# Fitting an antibody to an acyl carrier protein

How can one binding surface satisfy both polar groups and oily side chains? This site on an acyl carrier protein from Fluviispira offers helices and loops that mix the two. All structures and binding changes here are computed by a model, not measured.

Target sequence: MENNYLINTVLNIFEKDITTEIYEEEIEWDSLNTISIMVLLSENFCINEKPENLEMLKKFKDLFEYFNTIAIKSINKL

Starting antibody Fv: VH: EVKLVESGGDLVKPGGSLKLSCAASGFKRRNLFMSWVRQTPDKRLEWVATISSGGGSTYYPDSVKGRFTISRDNAKNTLYLQIDSLKSEDTAIYFCARHGAILTMAYWGQGTSVTVSS VL: DIVMTQSPATLSVTPGDRVSLSCRASQTVLRSLHWYQQKSHESPRLLIKFASTLESGIPSRFSGSGSGSDFTLSINSVEPEDVGVYYCQNDFVVPLTFGGGTKLEIK

Numbering is sequential along each chain. Each design is compared with the parent, the best design so far.

## 1. Light-chain 96

Light-chain L96 rests against target Y5. What follows from L to Q at position 96?

Predicted binding is sharply reduced, and the model cannot place the antibody reliably. An amide probably suits the aromatic ring less well than leucine does.

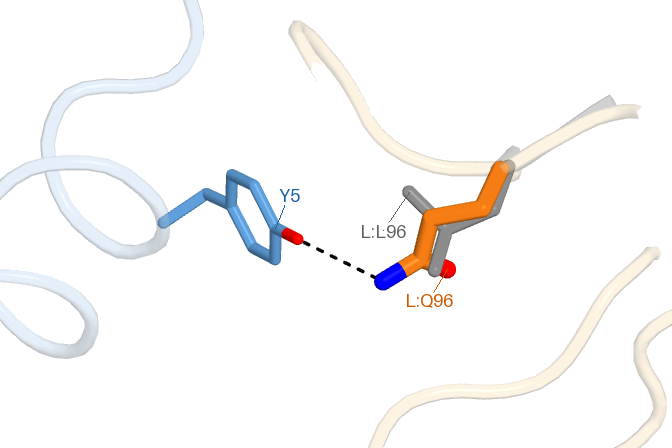
Light-chain L to Q at position 96 near target Y5, with the old side chain gray, the new orange and target residues blue. In every panel, a dashed line is a polar contact in that particular model; the text goes by what most predictions agree on, which may be fewer bonds.

## 2. Heavy-chain 59, light-chain 50

Heavy-chain Y59 contacts target Y5 and hydrogen-bonds to N8; light-chain F50 lies against target L40, E43 and N44. How do Y to N at position 59 and F to H at position 50 fare together?

The design is a poorer predicted binder. Heavy-chain N59 only grazes target E2, while light-chain H50 hydrogen-bonds to target E43 but leaves L40. Lost packing at either position could be responsible.

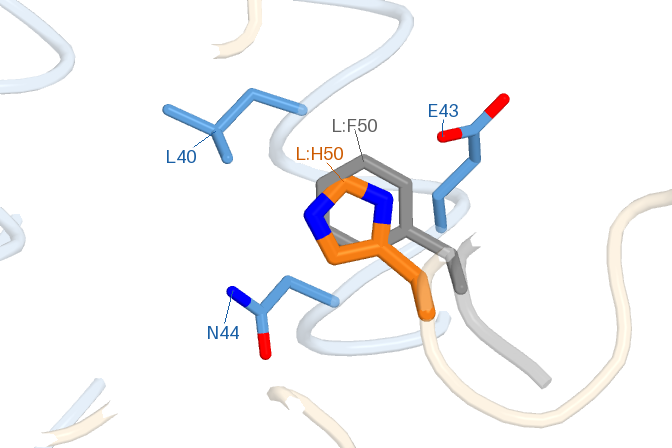
Light-chain F to H at position 50, with target L40, E43 and N44.

## 3. Light-chain 53

Light-chain T53 hydrogen-bonds to target E43. What does T to K at position 53 do?

Predicted binding is essentially unchanged. Despite its opposite charge, lysine hardly reaches E43, suggesting that the original bond is dispensable.

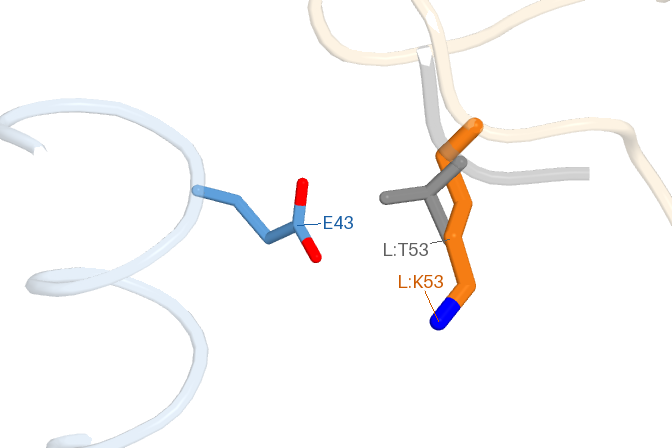
Light-chain T to K at position 53, with target E43.

## 4. Heavy-chain 53

Heavy-chain S53 hydrogen-bonds to target N12, touches E15 and bonds through its backbone to D17. What about S to N at position 53?

The calculation strongly disfavors it and finds no dependable arrangement. The larger side chain may crowd this loop.

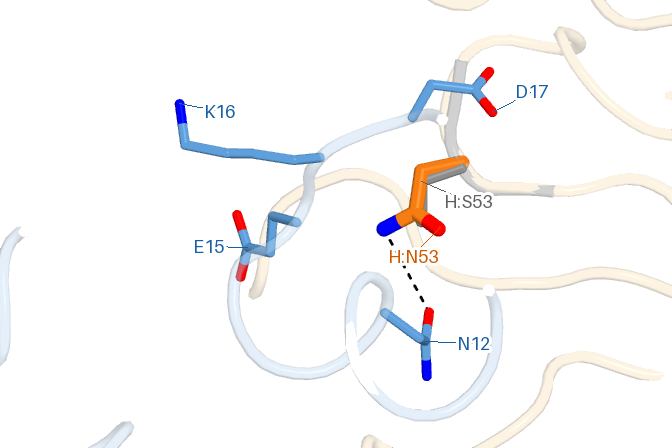
Heavy-chain S to N at position 53, with target N12, E15, K16 and D17.

## 5. Light-chain 30

Light-chain L30 nestles against target F45, S74 and L78. How does L to Q at position 30 fare?

It is predicted to diminish binding greatly. Glutamine merely brushes target N44 and F45, and neighboring light-chain residues lose contacts. This patch likely prefers a nonpolar partner.

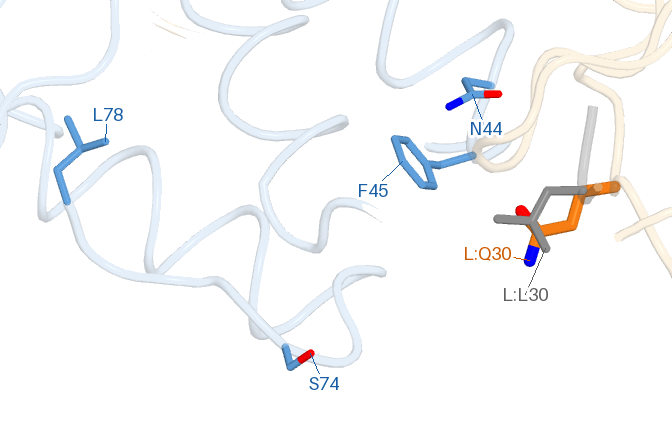
Light-chain L to Q at position 30, with target N44, F45, S74 and L78.

## 6. Light-chain 30

With the same leucine against target F45, S74 and L78, what comes of L to S at position 30?

Predicted binding is reduced, though less severely. Serine hydrogen-bonds to the backbone of target N44, which apparently cannot repay the lost packing.

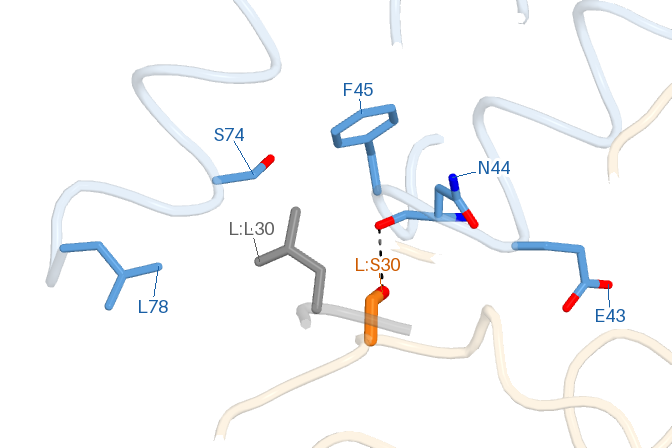
Light-chain L to S at position 30, with target E43, N44, F45, S74 and L78.

## 7. Heavy-chain 31 and 102

Heavy-chain N31 skims target N12 and E15; heavy-chain I102 sits against target S36, V39 and L40. What happens with N to S at position 31 and I to T at position 102?

This is a much poorer predicted binder, with an uncertain placement. Threonine may cover the oily helix face poorly, but neither replacement is tested alone.

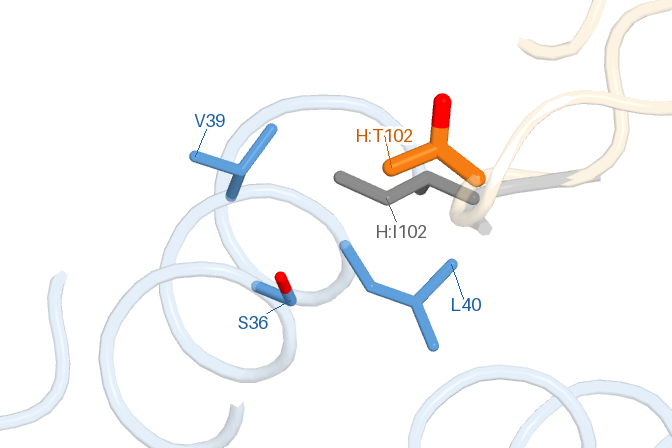
Heavy-chain I to T at position 102, with target S36, V39 and L40.

## 8. Heavy-chain 100, light-chain 92

The backbone of heavy-chain G100 hydrogen-bonds to target N12, and light-chain F92 touches target I75. How do G to L at position 100 and F to V at position 92 fare?

The pair is strongly disfavored by the calculation. The backbone bond survives, but valine loses target I75, and other light-chain contacts to target L40 and N44 disappear. Added bulk or lost reach could each contribute.

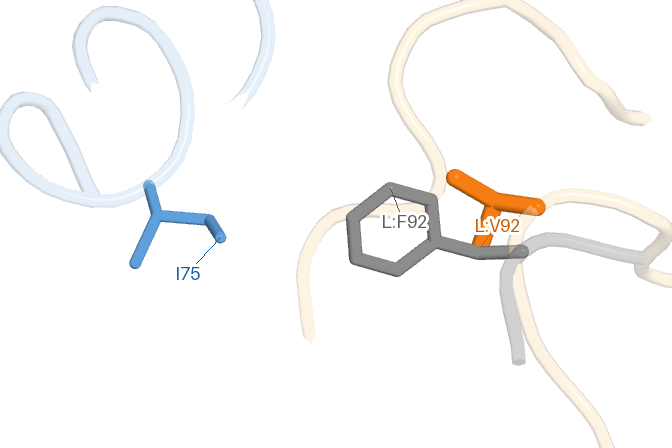
Light-chain F to V at position 92, with target I75.

## 9. Heavy-chain 103

Heavy-chain L103 leans on target T9. What follows from L to M at position 103?

Predicted binding is improved, and this design becomes the parent. Methionine also touches T9, so the contacts do not explain the gain; its flexible chain may fit more comfortably.

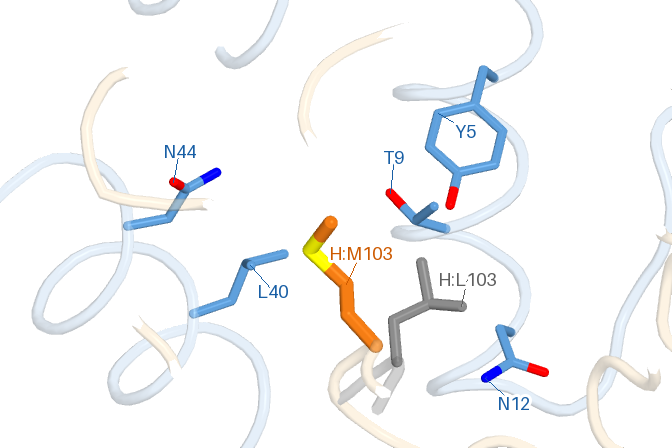
Heavy-chain L to M at position 103, with target Y5, T9, N12, L40 and N44.

## 10. Heavy-chain 29 and 53

In this parent, heavy-chain R29 grazes target E15, while heavy-chain S53 still engages target N12, E15 and D17. What about R to M at position 29 with S to N at position 53?

Predicted binding is greatly reduced, and no reliable complex emerges. The asparagine did as much alone, so methionine's effect is unclear.

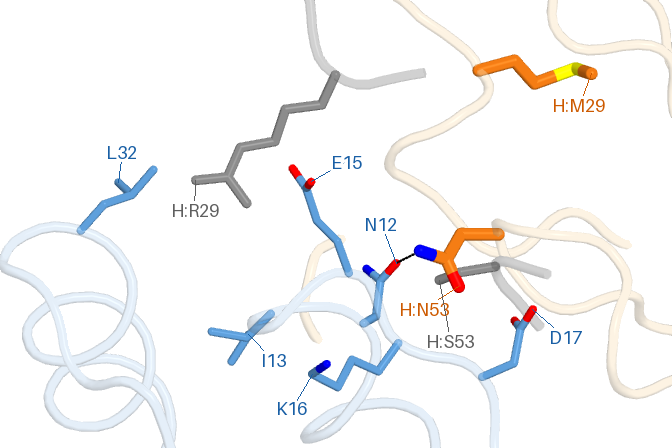
Heavy-chain R to M at position 29 and S to N at position 53, with target N12, I13, E15, K16, D17 and L32.

## 11. Heavy-chain 53, light-chain 92

Heavy-chain S53 meets target N12, E15 and D17; light-chain F92 meets target I75. What comes of S to L at position 53 and F to L at position 92?

Together they are predicted to diminish binding sharply, leaving the placement uncertain. Leucine may crowd the heavy-chain loop, though the light-chain replacement could also matter.

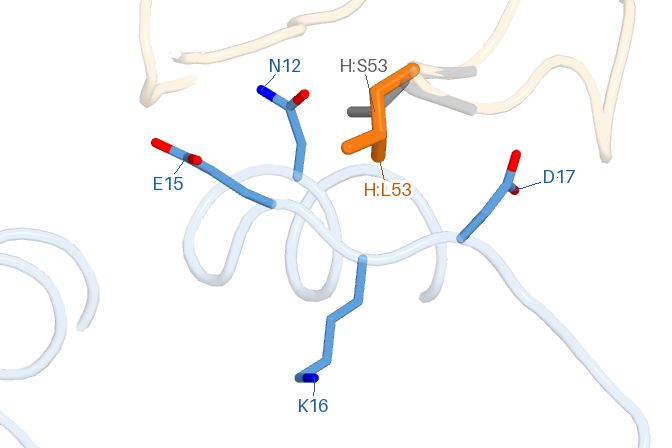
Heavy-chain S to L at position 53, with target N12, E15, K16 and D17.

## 12. Heavy-chain 33 and 53

Heavy-chain F33 covers target N8, T9 and N12, near the contacts of heavy-chain S53 with target N12, E15 and D17. How do F to A at position 33 and S to P at position 53 fare?

The calculation disfavors them. Alanine keeps a backbone bond to target N12 but loses the ring's packing, a plausible cost. Proline touches target N12 and E15 without serine's hydrogen bonds.

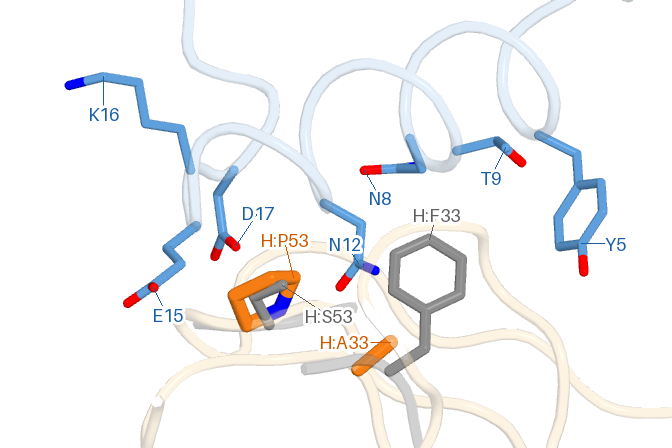
Heavy-chain F to A at position 33 and S to P at position 53, with target Y5, N8, T9, N12, E15, K16 and D17.

## 13. Heavy-chain 53

The parent retains heavy-chain S53 against target N12, E15 and D17. What does S to P at position 53 do alone?

Predicted binding stays about level, and the parent stands. Proline again rests on N12 and E15, so compactness seems more important than hydrogen bonding here. This points to the alanine as the liability in design 12.

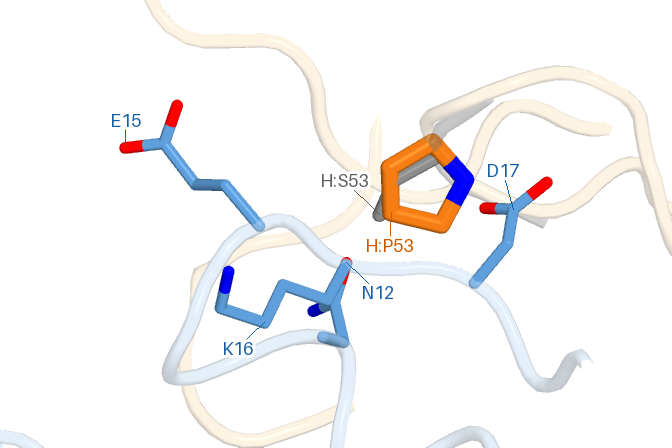
Heavy-chain S to P at position 53, with target N12, E15, K16 and D17.

## 14. Heavy-chain 53, light-chain 30

Heavy-chain S53 faces target N12, E15 and D17; light-chain L30 faces target F45, S74 and L78. What about S to P at position 53 with L to I at position 30?

This is a better predicted binder, and both replacements enter the parent. Isoleucine keeps target F45 and S74 and trades L78 for N44. Since proline alone was neutral, isoleucine probably supplies the gain through a better nonpolar fit.

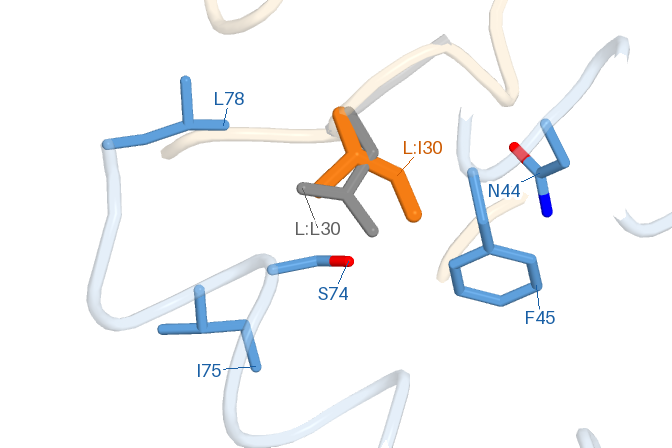
Light-chain L to I at position 30, with target N44, F45, S74, I75 and L78.

## 15. Heavy-chain 54

The backbone of heavy-chain G54 hydrogen-bonds to target D17. What follows from G to K at position 54?

Predicted binding is greatly reduced. Lysine keeps that bond and touches D17 without forming a salt bridge, while heavy-chain F33, P53 and S57 lose contacts. The loop may need glycine's conformational freedom.

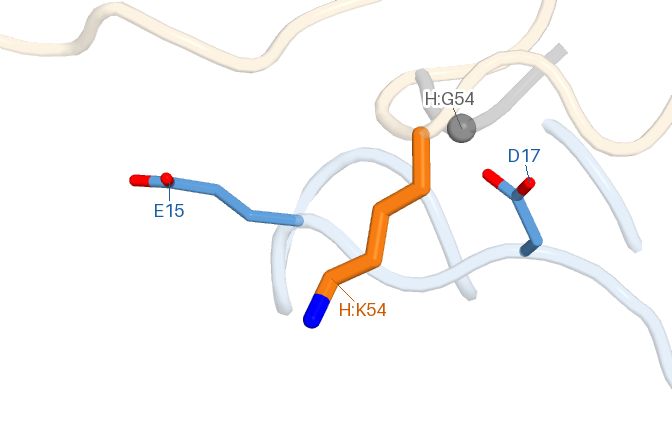
Heavy-chain G to K at position 54, with target E15 and D17.

## What the target wants

Design 14 is best overall and a far better predicted binder than the start, carrying heavy-chain P53 and M103 and light-chain I30.

Final sequence: VH: EVKLVESGGDLVKPGGSLKLSCAASGFKRRNLFMSWVRQTPDKRLEWVATISPGGGSTYYPDSVKGRFTISRDNAKNTLYLQIDSLKSEDTAIYFCARHGAIMTMAYWGQGTSVTVSS VL: DIVMTQSPATLSVTPGDRVSLSCRASQTVIRSLHWYQQKSHESPRLLIKFASTLESGIPSRFSGSGSGSDFTLSINSVEPEDVGVYYCQNDFVVPLTFGGGTKLEIK

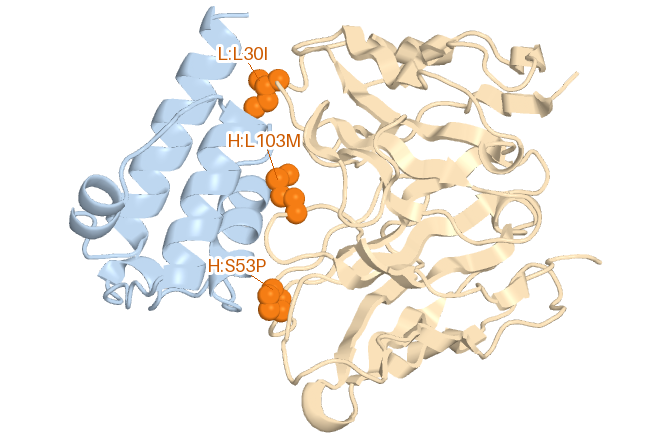
The final complex, with the target pale blue, the binder pale orange and side chains that differ from the start as orange spheres.

The predictions favor nonpolar side chains against the target's helices: light-chain I30 by target F45, light-chain L96 by target Y5 and heavy-chain M103 by target T9. Paired replacements suggest, less firmly, keeping heavy-chain I102 and the rings of heavy-chain F33 and Y59 and light-chain F50 and F92.

Target N12 and D17 take hydrogen bonds largely from the heavy-chain backbone, where the predictions favor compact serine or proline at position 53 and glycine at 54. They argue against enlarging those residues, trading nonpolar packing for a hydrogen bond, or adding lysine merely because an acidic group is nearby.